Q: How does a binder hold an exposed beta strand that offers backbone hydrogen bonds, charged arginines and greasy isoleucines side by side? That is the problem for this 82-residue minibinder against acetyl-CoA acetyltransferase from Corynebacterium.

The target is: MFAAQTTHTTPTLTGDPFEARFGHRLPRGLRAQAFGLQWRTFMETFAPGGDLRLSNIHEEKGEGGKRRYFAQLTDTRGGRRIISGREQSAFGPARACTEMLWELGRPVEIISFHQCEIFEATVTFIYAGHLGKEVWAVGFGPDNNNSVAAALSNAAHRLHG

The starting binder is: SKEEKQQKLHDALKEAGFPKSVKIKGGHLIVEMELDGIEYELNFPASEVDMAIQVIIEFLEEHPDAVDFDVRILKELKAMPN

A model of the two together, with the target as the first chain:
Amino acid sequence: MFAAQTTHTTPTLTGDPFEARFGHRLPRGLRAQAFGLQWRTFMETFAPGGDLRLSNIHEEKGEGGKRRYFAQLTDTRGGRRIISGREQSAFGPARACTEMLWELGRPVEIISFHQCEIFEATVTFIYAGHLGKEVWAVGFGPDNNNSVAAALSNAAHRLHG
Amino acid sequence: SKEEKQQKLHDALKEAGFPKSVKIKGGHLIVEMELDGIEYELNFPASEVDMAIQVIIEFLEEHPDAVDFDVRILKELKAMPN
């Protein structure tokens, strides 16, 4: 296919675009939907970006076993770019993110959750639902919490956008 | 305190002059600005003052020719104790 001039990677011959790029298979349900897609199309479909995005998530200890999650929200729904800080107490980053999205009118139910690490990044794959609609979404981040925030933001966009 | 840091950020941005508006309302720092024809509103509570500073630093570093402002001022402010 492409002749690489580098000594770092050799393309994997497969129809799975994530496996072809990183050597890691997609989750079964996502692999079935993504098989044969070029990388650009895979990303545009399952990590589309959108008008509501959670990022720069961090956490502090909270009460009763809960943690306090803080995230940056970028909101472009109104033709302006509004960047704000949001806080949510929860037992984990996925719950914190879904509660933040719920408050913004973008409810997401997580049906399945998968995660892997590739060089210098964490990737989260979420099968998500709302009112009978179900979608896969993918999020990349420098760590667990940020990959979850990206995946849920993308899931929310696919479900509501 | 984070509230003192927020006030110092407010004062620094107001003196800098590149934002269209800088105010503290309801405990939130609200900054309106335009970079390369795009309008932005930043809206952060005092509890997130360090995130607000970092977002502004990143904006200025991504647009080095749009604003004549020394980002080291913000980096020093972020390093201050809360």

A: The binder pairs its third strand with the target's, making backbone hydrogen bonds to target Arg81, Ile83 and Gly85, while its second helix lies against target Ala71, Gln72 and Ile83. All structures and binding effects here are computed from a model's view of the interface, not measured.

Q: If the binder carries L42V, does its binding get stronger?

A: No, predicted binding stays about the same. Binder Leu42, on the third strand, rests against target Ile83, which the shorter valine only grazes. That contact seems dispensable here, and the start remains the best design so far.

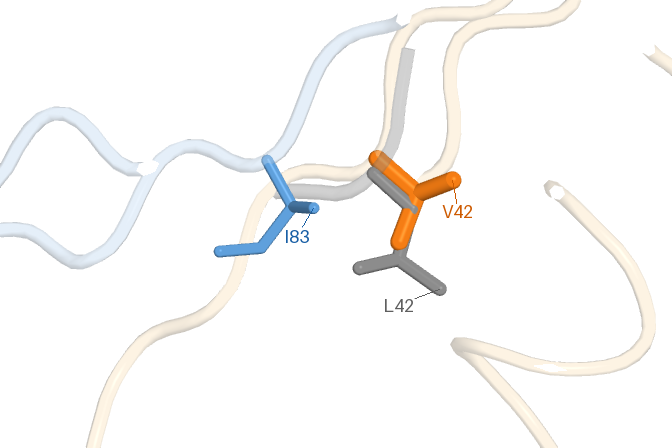
L42V beside target Ile83, with the old side chain gray, the new one orange and target residues blue. These views use one predicted model apiece and draw its polar contacts as dashes; the description keeps to bonds found in a majority of the models.

Q: With E41R, does the binder become less sticky toward the target?

A: Yes, it is predicted to be less sticky, so Glu41 stays. This third-strand glutamate forms a salt bridge with target Arg80, touches Ile82 and bonds to the backbone of Arg81 and Ile83. The mutant cannot be placed reliably, so repulsion between the arginines is only a plausible explanation.

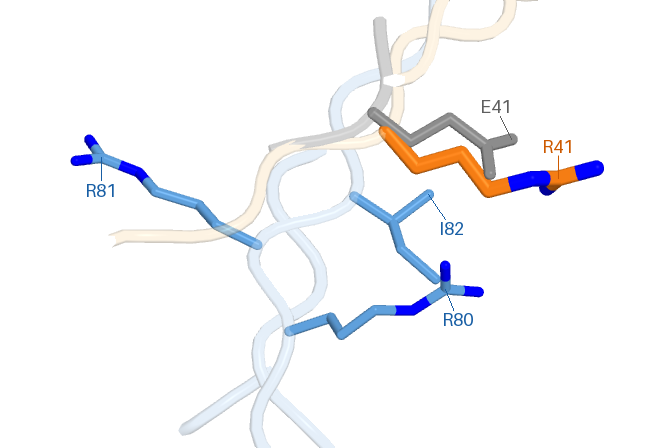
E41R with target Arg80, Arg81 and Ile82.

Q: Does the G26N mutant bind better or worse than the best design so far?

A: Neither; it is modelled as about the same and is set aside. This binder loop position makes no lasting target contact as glycine or asparagine.

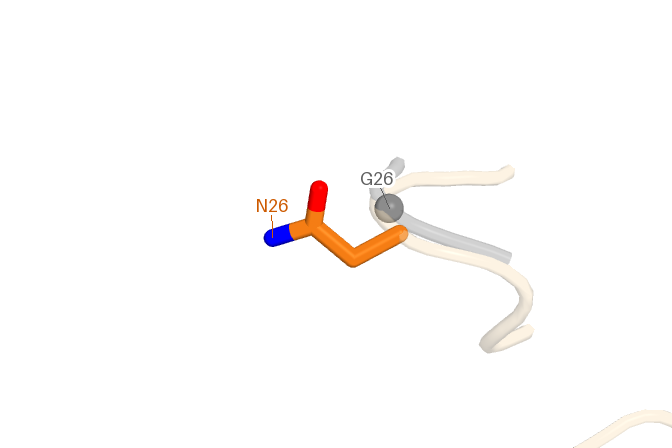
G26N, with no target residue near enough to draw.

Q: Could F59L boost affinity for the target?

A: Yes, predicted affinity rises greatly, making this the best design so far. Binder Phe59, on the second helix, has no stable target contact, whereas leucine settles against target Ile83. A smaller, branched hydrocarbon probably fits beside that isoleucine more easily than a rigid ring.

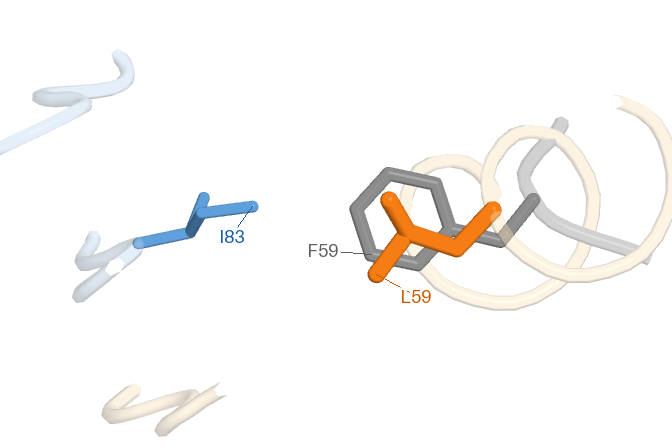
F59L with target Ile83.

Q: With F59L carried forward, does adding Y40E strengthen binding?

A: No, predicted binding weakens sharply, and the edit is dropped. Binder Tyr40, on the third strand, lies against target Arg81. Glutamate keeps that contact and adds a salt bridge, while binder Ile38 loses its contact with the arginine. Stripping water from a charged group here may cost more than the bridge repays.

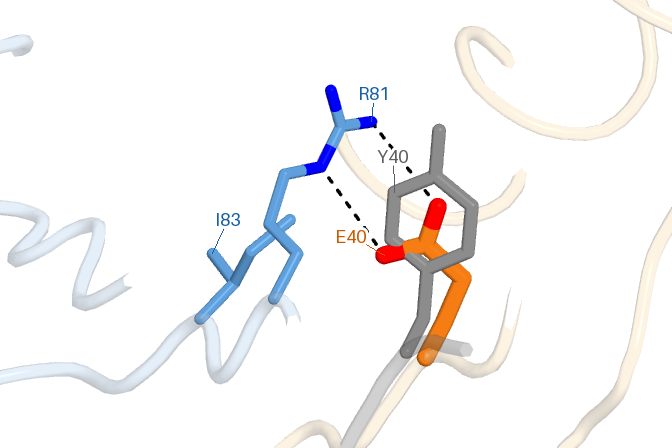
Y40E with target Arg81 and Ile83.

Q: Does M51L make the binder less sticky?

A: Yes, its modelled grip is weaker, so Met51 stays. From the binder's second helix, methionine touches target Ala71 and Gln72; leucine keeps Gln72 but trades Ala71 for Asn56. The flexible, unbranched chain may follow this surface better.

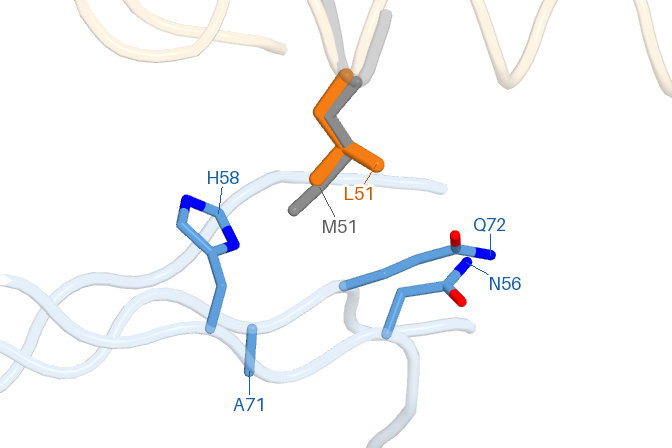
M51L among target Asn56, His58, Ala71 and Gln72.

Q: Is the I38E mutant a better or worse binder than the best design so far?

A: Worse, by prediction, and it is not kept. Binder Ile38, on the third strand, leans on target Arg81, and glutamate replaces that packing with a salt bridge. Arginine has a hydrocarbon stem as well as a charged tip, and nonpolar contact may be worth more here than charge pairing.

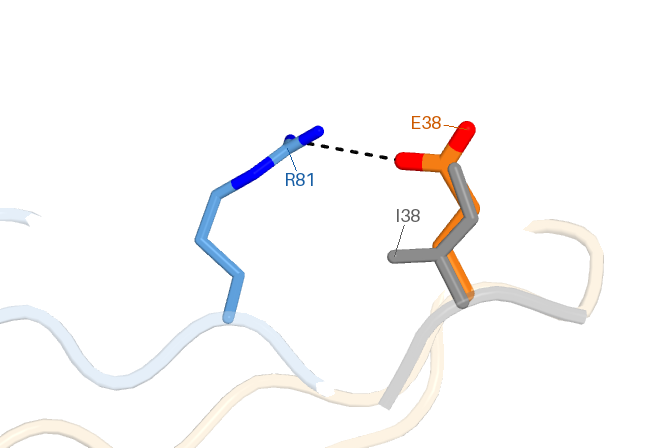
I38E with target Arg81.

Q: Could M80E raise the affinity?

A: No, computed affinity stays level, and Met80 remains. Neither side chain engages the target consistently from this binder loop.

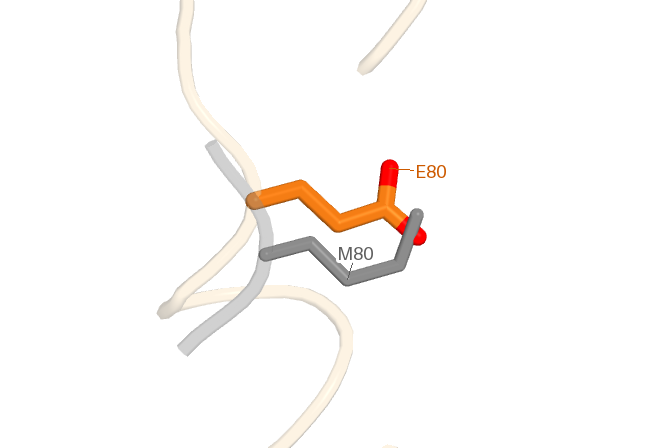
M80E, with no target residue close enough to show.

Q: If the binder carries N43W, does it hold on more strongly?

A: No, binding is expected to stay about the same, so Asn43 is retained. On the binder's third strand, both residues make backbone hydrogen bonds to target Ile83 and Gly85. Tryptophan adds contact with Ser84 to no clear benefit, suggesting that the backbone does the main work.

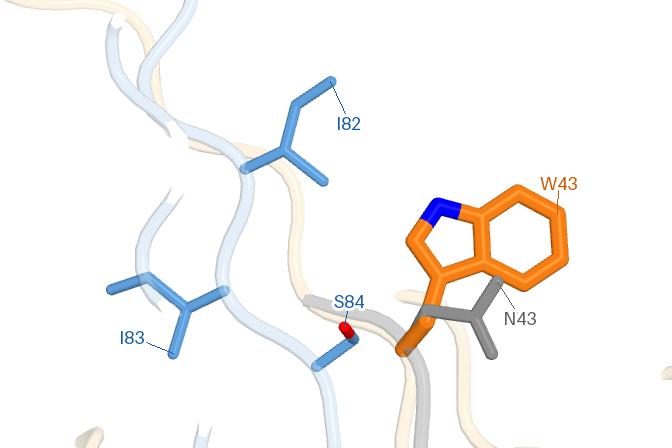
N43W with target Ile82, Ile83 and Ser84.

Q: With E39D, does the binder lose stickiness?

A: No, it is predicted to be about equally sticky, and Glu39 stays. Either acid on the binder's third strand touches target Arg80 and bonds to the backbone of Arg81, so the shorter chain changes little.

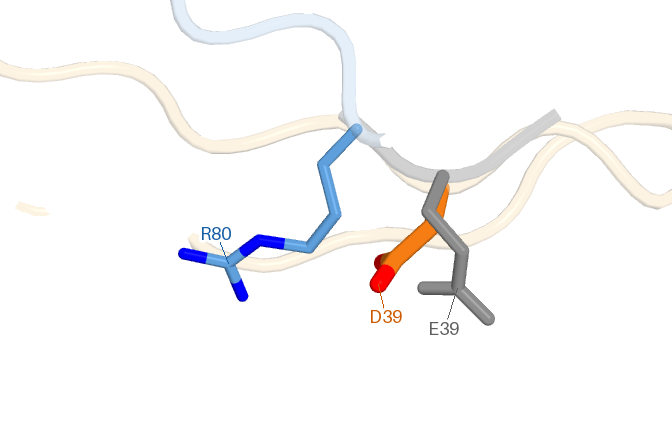
E39D with target Arg80.

Q: Does Y40V bind better or worse than the best design so far?

A: Neither; the prediction is about level, and Tyr40 is kept. Valine still lies against target Arg81, which loses contact with binder Ile38 but gains a salt bridge to binder Glu62. The ring thus seems optional. Since Y40E also loses the Ile38 contact, its penalty more likely comes from placing a charge at position 40.

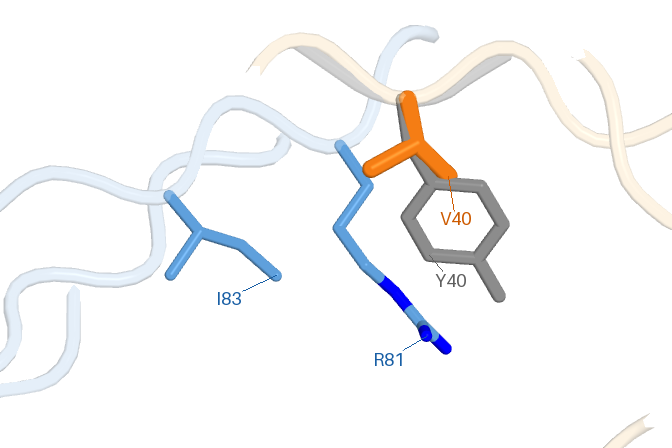
Y40V with target Arg81 and Ile83.

Q: Could L42V boost affinity now that the binder has Leu59?

A: Yes, predicted binding improves, and F59L with L42V becomes the best design so far. As before, leucine meets target Ile83 and valine hardly reaches it, so the contacts do not explain the gain. Only position 59 differs from the earlier L42V mutant, suggesting that these two binder residues influence each other's fit around Ile83.

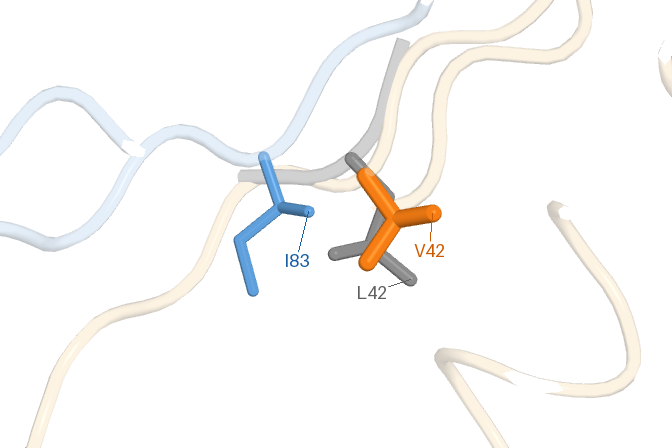
L42V with target Ile83.

Q: If that double mutant also carries F44Q, does binding get stronger?

A: No, it is predicted to be far weaker, and the edit is dropped. Binder Phe44, on the third strand, covers target Ile83, Ser84 and Gly85, whereas the glutamine mutant has no dependable bound arrangement. Glycine leaves its backbone exposed, and a flat, nonpolar ring probably covers that patch better than a flexible amide.

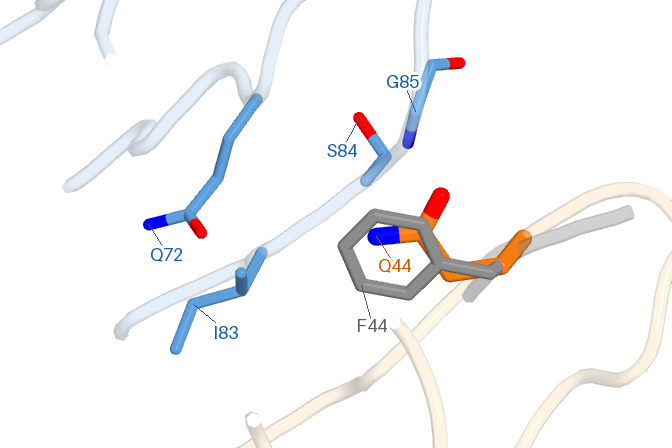
F44Q with target Gln72, Ile83, Ser84 and Gly85.

Q: Does F44H leave the binder less sticky?

A: Yes, far less sticky in the prediction, so Phe44 stays. Histidine touches the same three target residues as phenylalanine, so the contacts alone do not account for the loss. Both replacements are more polar, which suggests that this position needs hydrophobic surface and not merely a ring.

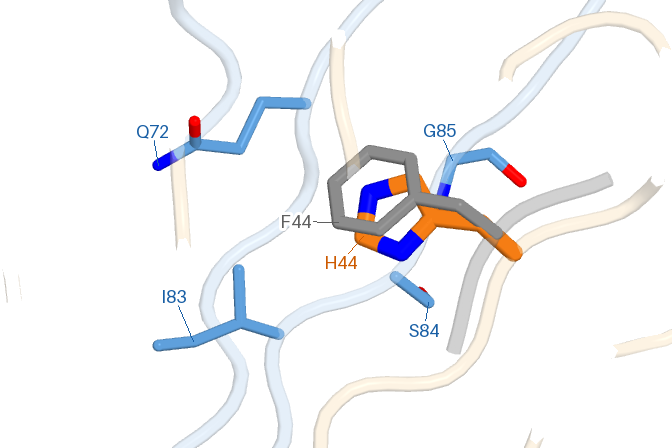
F44H with target Gln72, Ile83, Ser84 and Gly85.

Q: Does the E32D mutant fare better or worse than the best design so far?

A: Neither; computed binding is about the same, and the edit is left out. Binder Glu32, on the second strand, only brushes target Arg80, while aspartate forms a salt bridge with it. Competition from water may leave that bridge little net value.

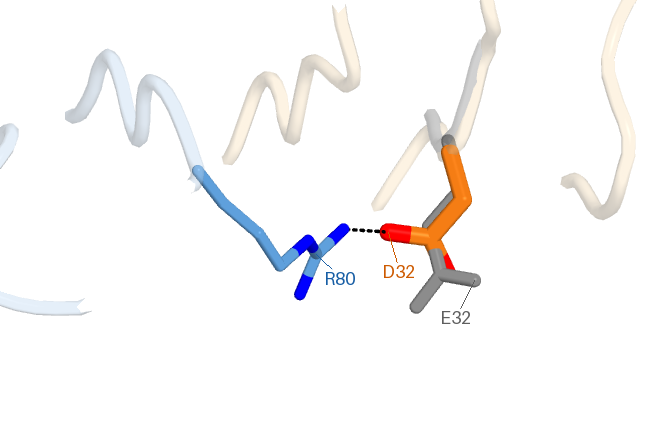
E32D with target Arg80.

Q: Could E39D improve affinity with Val42 and Leu59 both in place?

A: No, predicted affinity again stays level, and Glu39 remains. Both acids keep the contact with target Arg80 and the backbone bond to Arg81.

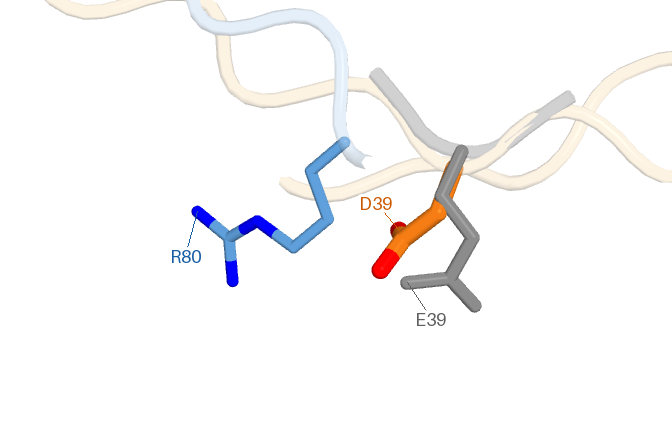
E39D beside target Arg80.

Q: If the binder carries E41K, does its binding strengthen?

A: No, modelled binding weakens instead, so Glu41 is retained. Lysine preserves the backbone bonds to target Arg81 and Ile83 and the contact with Ile82, but loses the salt bridge to Arg80. Together with E41R, this points to a preference for negative charge here.

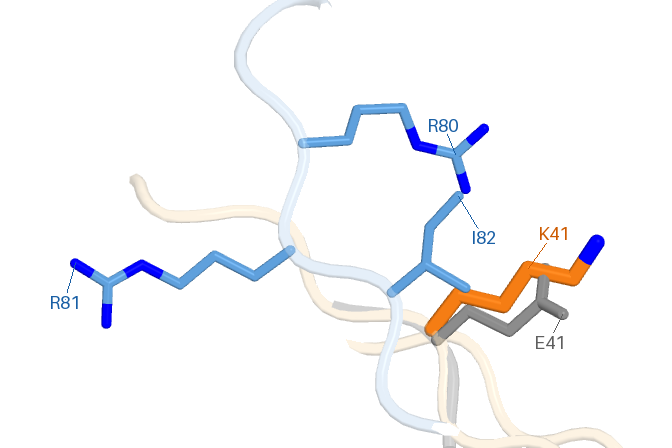
E41K with target Arg80, Arg81 and Ile82.

Q: With E48M, does the binder become less sticky?

A: No, it is predicted to be stickier, and it becomes the best design so far. Binder Glu48, in a loop, hydrogen-bonds to target His58 and touches Phe70. Methionine gives up that bond, keeps Phe70 and reaches Gly85, which binder Pro45 now contacts too. The wider nonpolar coverage probably outweighs the lost bond.

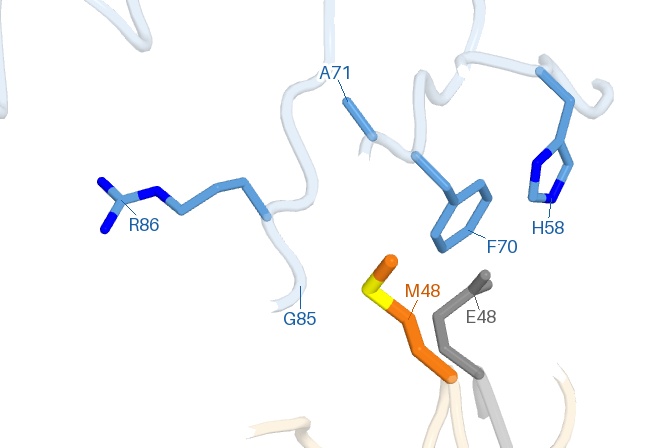
E48M among target His58, Phe70, Ala71, Gly85 and Arg86.

Q: Which design is best overall?

A: The one combining L42V, E48M and F59L. It is predicted to bind far better than the start, and its interface is modelled with confidence.

Its sequence is: SKEEKQQKLHDALKEAGFPKSVKIKGGHLIVEMELDGIEYEVNFPASMVDMAIQVIIELLEEHPDAVDFDVRILKELKAMPN

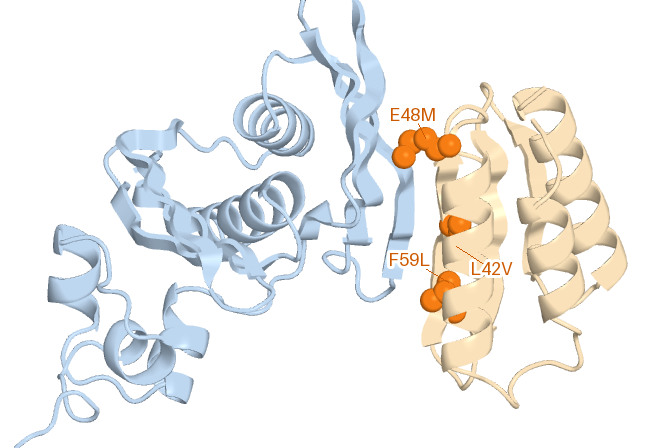
The whole final complex, with the target pale blue, the binder pale orange and side chains that differ from the start as orange spheres.

Q: What does this target want from a binder?

A: The predictions favor a strand whose positions 39, 41 and 43 pair with the backbone of target Arg81, Ile83 and Gly85, supported by nonpolar side chains of suitable shape. Binder Phe44, Val55 and Leu59 gather around target Ile83, and the smaller valine is preferred at 42 once Leu59 is present. Methionine suits binder position 48, against target Phe70 and Gly85, and position 51, against Gln72. Near the target's arginines, the predictions favor glutamate at 41 facing Arg80, but uncharged packing beside Arg81: isoleucine at 38, and tyrosine or valine at 40.

They argue against positive charge at binder position 41, glutamate at 38 or 40, polar replacements at 44, leucine at 51 and phenylalanine at 59. An added salt bridge is not enough reason to keep an edit, especially when it displaces nonpolar packing.